# Side-chain requirements of a minibinder against a RusA endonuclease

A surface made of loops and a helix poses a mixed chemical problem. Exposed backbone groups need hydrogen-bond partners, small nonpolar side chains offer little to grip, and charged groups are costly to remove from water. The site considered here, on a RusA family crossover junction endodeoxyribonuclease from Nocardiaceae, combined all three features.

Target sequence: MIQFFVAGHVGPQGSKSYKGHRGGKPVLVESSGRVKPWRAAVVAEALRHAGELLTGPVGVHAEFILPRPKSASAKAVISAARQIGDTDKLCRSTLDALSNVIYRDDCQVVDLRASKRVALPGETPGAHITITTVTEGASQ

Starting minibinder, 92 residues: SIAEDKRRAEEVGRRILAELRRRLPDYIVELEGVYVDRGGEVLFYIVYRIYRRRDGEYIIPAVFNLNREQIDRVNVERDVEEFVEDVREADQ

In silico complex, binder last:
Amino acid sequence: MIQFFVAGHVGPQGSKSYKGHRGGKPVLVESSGRVKPWRAAVVAEALRHAGELLTGPVGVHAEFILPRPKSASAKAVISAARQIGDTDKLCRSTLDALSNVIYRDDCQVVDLRASKRVALPGETPGAHITITTVTEGASQ
Amino acid sequence: SIAEDKRRAEEVGRRILAELRRRLPDYIVELEGVYVDRGGEVLFYIVYRIYRRRDGEYIIPAVFNLNREQIDRVNVERDVEEFVEDVREADQ
């Protein structure tokens, strides 16, 4: 029962500041503590809606809205299938960011639904995120 | 104690804020707060919001997370550099 929108670019990393993989060593690990921009956007928005951590099973629904190419006409239909940014990778980054903010661990996610689409003209790219509590053994 | 560690993270957060403001004079940088992650490993999230000074437009957040051991090992000058790059690239 938590819903919010995270504004940002969820596709390929839109920032060259991620050049921290030089020589194969991740920059984010021990030297900086910096949270990467998409994860930072998810954390910042989720913290506004966070209460006590959810400790039981949860469902997560994410609708990813990918940036619209600037060269595309307002009438063009842009296929999300041709956009870089595998839906499962977007889920992994997003679920990891929600861990220890909304719920304790992403192993609590027992129902995951996700989709991606290209933003409509004038629409802000980002993700609509819904988190629900799941009641096990009470469904009759 | 977690309360003492949170105060240390807040002190680090204010030092980072001062450096961000120094490096980003064309922006307004606000420290939103320090949040404690109550998961297995205790983490402290230091959240900043960056606005463009000329029109007040929100650009991006910046988030710095630390475990308890990392709080004392922050190199403010070095660790701010990547945030400065993130802000400038987001504003392009």

At the start, the binder's third strand formed backbone hydrogen bonds with the target loop at Gly33 and Val35, and its second helix lay against target Arg34. Its first two strands reached the target helix around Leu47 and the loop containing Asn100.

Each trial was compared with the template, meaning the best design up to that point. All structures and effects on binding came from computation, not experiment.

## The third strand

The first trial made the replacement F64L, and the predicted outcome for binding was a large improvement. Like the phenylalanine before it, binder Leu64 rested against target Gly33 and Arg34. New contacts appeared elsewhere: binder Asp37 met target Leu53, binder Leu43 met target Asn100, and binder Asp79 hydrogen-bonded to target Ser32. The smaller side chain may have let the whole binder settle more closely. This variant became the template.

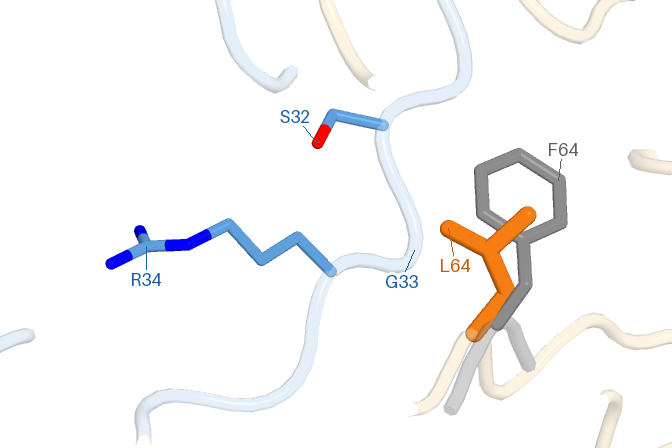
F64L beside target Ser32, Gly33 and Arg34, with the old side chain in gray, the new one in orange and target residues in blue. Each close-up shows one of several predicted models, with close polar atoms joined by dashes; a bond that most other predictions lack is treated as absent in the text.

With V63Q, the binder was expected to bind far less tightly. Binder Val63 had paired its backbone with target Val35 while its side chain fitted against target Val35 and Ala40. The variant had no reliable binding position, perhaps because a long, polar glutamine suited this nonpolar patch less well than a compact, strand-favoring valine.

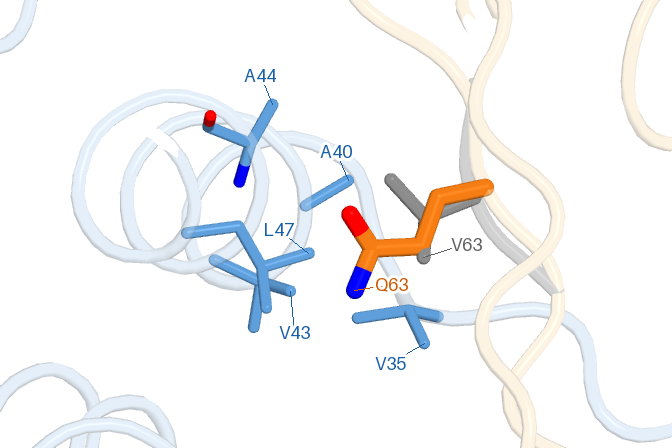
V63Q overlaid on the template's pose, near target Val35, Ala40 and Val43.

## The sheet and its flanking helix and loop

The computed call for Y45I+D79V was a gain. In the binder's second strand, Tyr45 had covered target Val43, Leu47 and Val101, which Ile45 only grazed. In its second helix, Val79 exchanged the aspartate's hydrogen bond to target Ser32 for a packing contact. Binder Arg78 and Glu82 also engaged that serine, although Glu82 lost its salt bridge to target Arg34. Binder Leu64 drew away from the same arginine, and binder Asp37 from target Leu53.

A closer fit around the serine may have outweighed these losses, but neither replacement was tried alone. Both were carried forward.

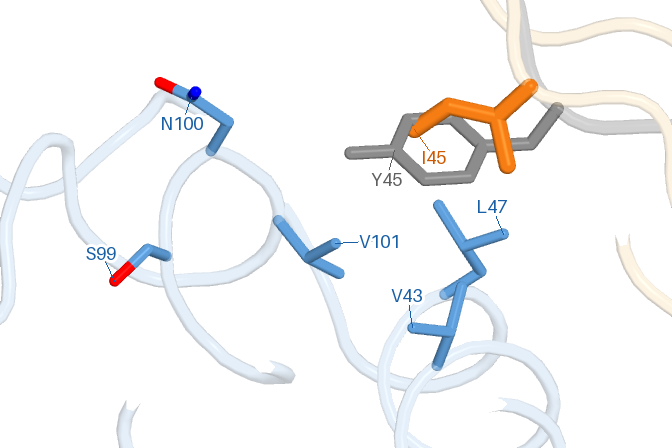
Y45I, from Y45I+D79V, with target Val43, Leu47 and Val101.

The replacement R49E, in the second strand, brought a steep predicted decline. Binder Arg49 had hydrogen-bonded to the backbone of target Ala44 while lying near the like charge of target Arg48. Reversing the charge might seem attractive, but glutamate cannot donate a hydrogen bond to a backbone carbonyl. That loss may explain why no dependable complex emerged.

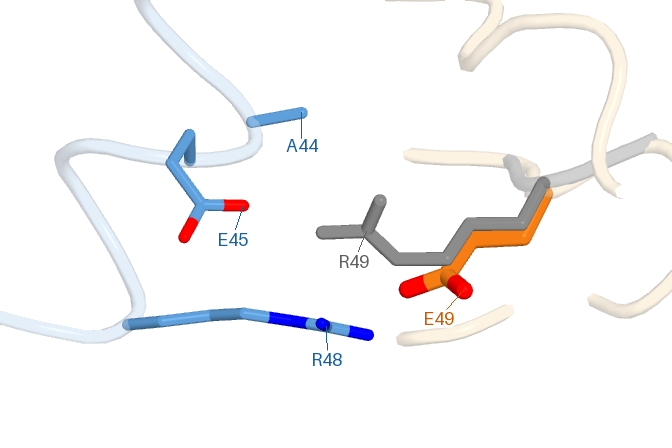
R49E overlaid on the template's pose, near target Ala44, Glu45 and Arg48.

With G39Y, binding was expected to be much weaker. Gly39, in a binder loop, had only brushed target Asn100. The tyrosine instead lay against target Arg39, and the binder shifted on the site. The loop may have needed glycine's small size or its unusual backbone freedom.

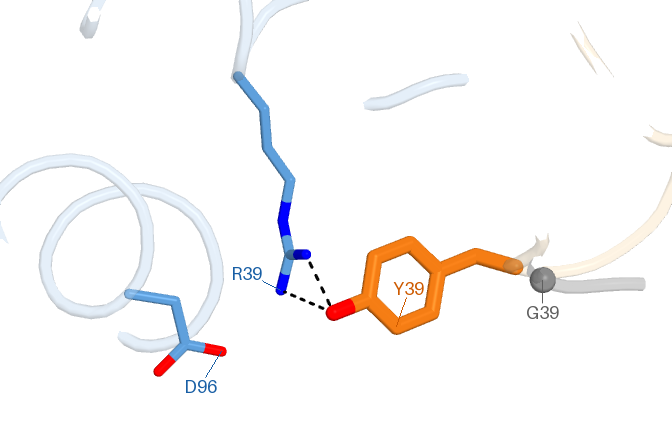
G39Y near target Arg39 and Asp96, with the template overlaid on the variant's pose.

The prediction for R49L was a large loss. Leucine removed the like-charge pairing with target Arg48 but could not hydrogen-bond to target Ala44, and the binder could not be placed reliably. A nonpolar side chain was apparently no substitute for arginine's polar tip.

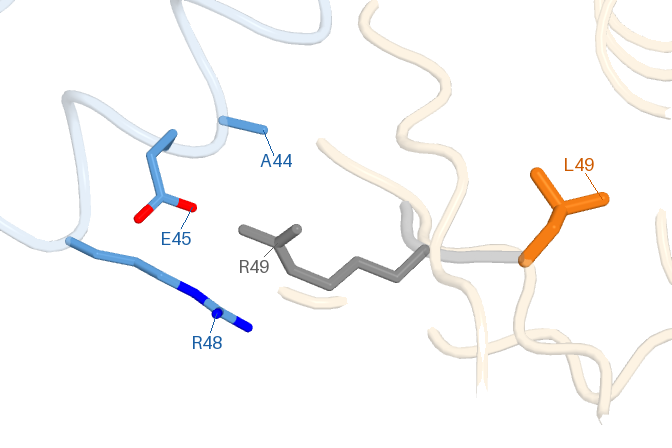
R49L overlaid on the template's pose, beside target Ala44, Glu45 and Arg48.

Another trial introduced R49W, and modelled binding declined sharply. No clear docking arrangement was found. Tryptophan has a hydrogen-bond donor, but its rigid ring probably could not present that donor to target Ala44 as the flexible arginine had.

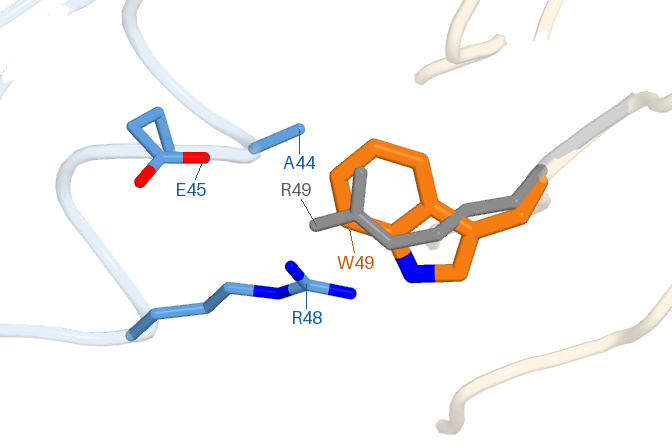
R49W overlaid on the template's pose, with target Ala44, Glu45 and Arg48.

## Polar contacts along the target loop and helix

With V79N+D86I, the binder was expected to hold far less tightly. In the template's second helix, Val79 had touched target Ser32, while Asp86 formed a salt bridge with target Arg34 and leaned on target Pro37. The pair made a nonpolar position polar and removed a complementary charge, leaving the binding position uncertain. Either replacement could have been responsible.

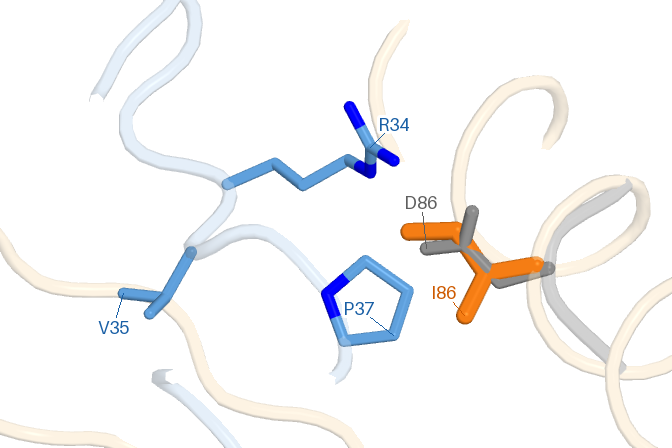
D86I, from V79N+D86I, overlaid on the template's pose near target Arg34, Val35 and Pro37.

The computed verdict on N65D was a large loss. Binder Asn65, in the third strand, had shared a backbone hydrogen bond with target Gly33 and contacted target Val35. Aspartate has nearly the same shape and could in principle keep that bond, yet the complex was poorly defined. The cost of placing a charge beside the nonpolar valine offered a plausible explanation.

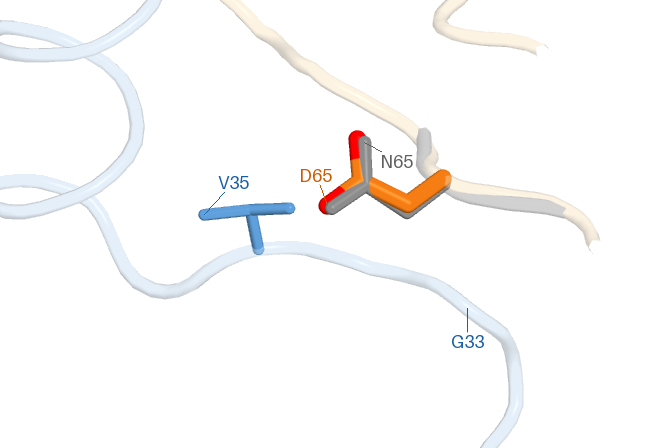
N65D overlaid on the template's pose, near target Gly33 and Val35.

The replacement R49G was made next, and the predicted outcome was a large decline. Glycine removed the side chain that had reached target Ala44, and no trustworthy pose remained. Because acidic, aliphatic, aromatic and minimal residues all fared badly here, the loss of arginine's hydrogen bond was a likelier common cause than crowding.

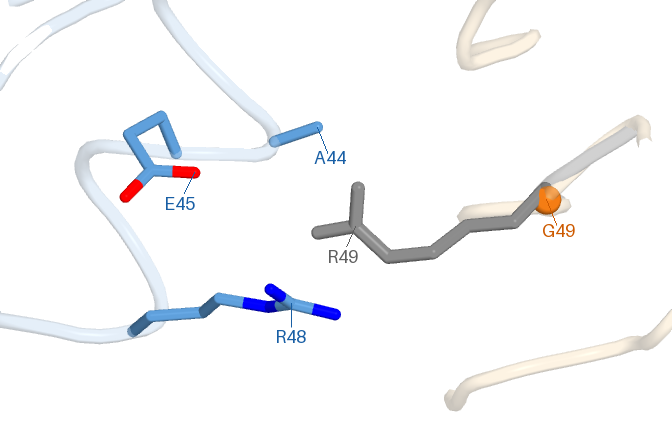
R49G overlaid on the template's pose, facing target Ala44, Glu45 and Arg48.

With E32R+F83M, much looser binding was expected. Binder Glu32, in the first strand, had formed a salt bridge with target Arg48, whereas the new arginine found no lasting partner. In the binder's second helix, Phe83 had lain against target Arg34, which methionine scarcely reached. The binder also moved on the site. Both the charge reversal and the missing aromatic face could have contributed.

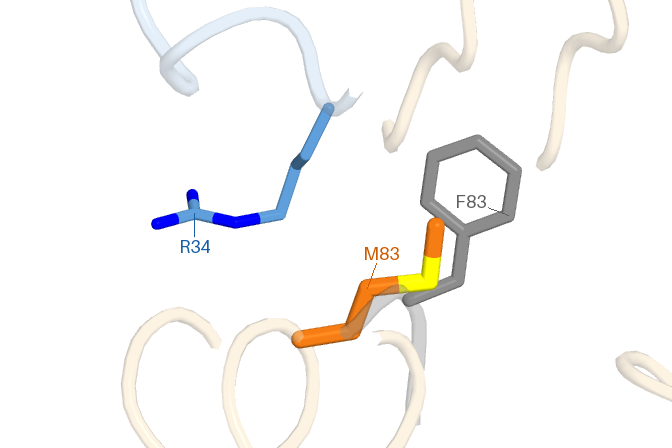
F83M, from E32R+F83M, beside target Arg34.

The modelled result for D86L was a large loss. Leucine could not reproduce the salt bridge from binder Asp86 to target Arg34, and the variant lacked a convincing pose. This single replacement suggested that the carboxylate mattered more than added nonpolar surface near target Pro37, consistent with the earlier pair containing D86I.

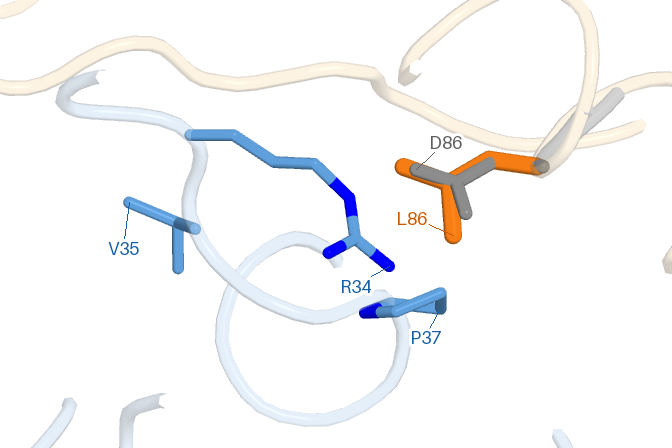
D86L overlaid on the template's pose, near target Arg34, Val35 and Pro37.

## Packing around target Ser32 and Gly33

The third strand then received L64Y, and the predicted outcome was a decline. Binder Leu64 had contacted target Gly33, and tyrosine reached target Arg34 as well. However, the binder shifted: its Arg78 lost a hydrogen bond to the backbone of target Glu30, and its Arg78 and Glu82 both parted from target Ser32. As with the original phenylalanine, an aromatic ring here seemed to compromise contacts elsewhere.

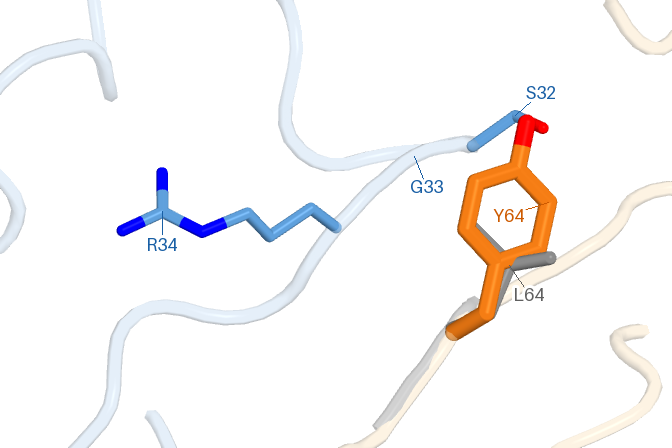
L64Y beside target Ser32, Gly33 and Arg34.

With E32R+L64I, the binder was expected to bind far more weakly. The pair removed the acidic partner of target Arg48 and placed a beta-branched side chain where leucine had met target Gly33. No reliable complex resulted. Both trials containing E32R fared badly, but it was never tested alone, so its share of the loss remained unknown.

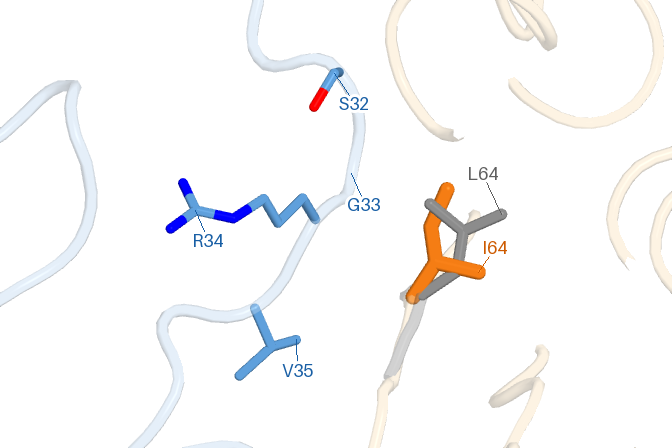
L64I, from E32R+L64I, overlaid on the template's pose near target Ser32, Gly33, Arg34 and Val35.

The computed call for V79Q was a large loss. Binder Val79 had sat against target Ser32, and with glutamine the binder's placement became doubtful. A compact nonpolar side chain appeared to fit better than a longer amide. Polarity alone was an incomplete explanation, since aspartate had hydrogen-bonded from this position in an earlier template.

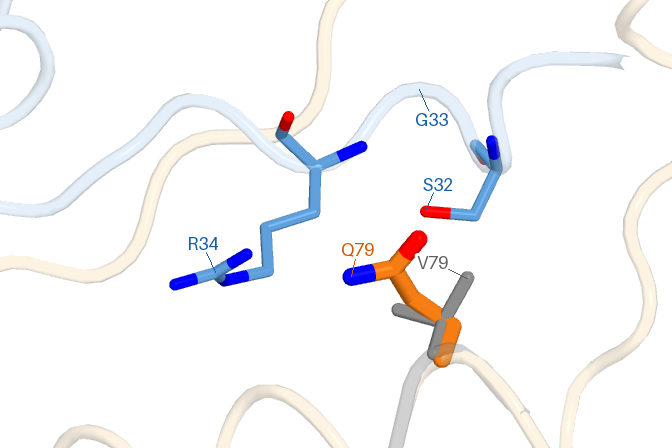
V79Q overlaid on the template's pose, near target Ser32, Gly33 and Arg34.

## The first strand and the target loops around Gly51 and Asn100

The replacement D37K was made in the first strand, and the predicted outcome for binding was an improvement. Binder Asp37 had rested against target Asn100. Lysine kept that contact, extended it to target Val101, and hydrogen-bonded to the backbones of target Gly51 and Val101. Its length and terminal ammonium group probably let it satisfy carbonyls that aspartate could not. The replacement was retained.

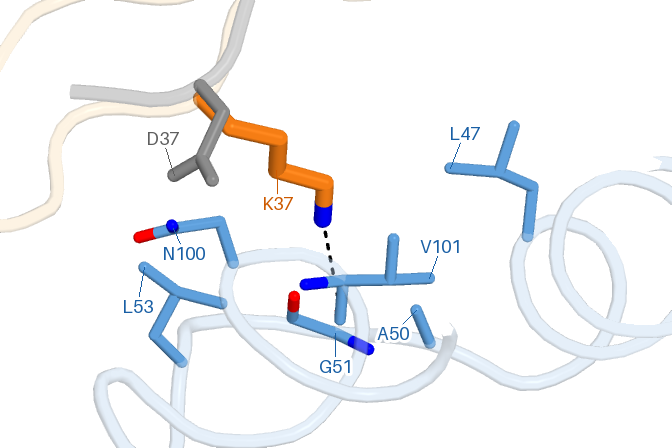
D37K with target Gly51, Leu53, Asn100 and Val101.

## The interface as a whole

The best design carried F64L+Y45I+D79V+D37K. It was predicted to bind far better than the starting design, with a well-defined modelled interface.

Final sequence: SIAEDKRRAEEVGRRILAELRRRLPDYIVELEGVYVKRGGEVLFIIVYRIYRRRDGEYIIPAVLNLNREQIDRVNVERVVEEFVEDVREADQ

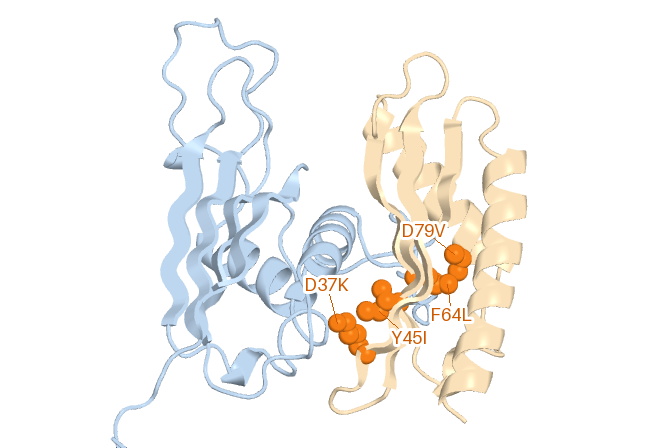
The final complex, with the target in pale blue, the binder in pale orange and the side chains that differ from the start as orange spheres.

The predictions favored a binder whose third strand paired with the target backbone at Gly33 and Val35. That strand did best with compact, nonpolar Val63, aliphatic Leu64 and neutral Asn65. On the binder's second helix, acidic Asp86 and aromatic Phe83 engaged target Arg34, while Arg78, Val79 and Glu82 gathered around target Ser32. Binder Tyr35 and Pro61 covered nonpolar parts of the target helix. Valine at binder position 79 and isoleucine at 45 were favored as a pair.

The predictions also favored long, positively charged donors at binder positions 37 and 49, where lysine and arginine reached the target backbone, in the latter case despite a nearby like charge. They disfavored aromatic rings at binder positions 39 and 64, glutamine at 63 or 79, a negative charge at 65, a nonpolar residue at 86, both pairs that reversed the charge at 32, and every replacement tried for Arg49.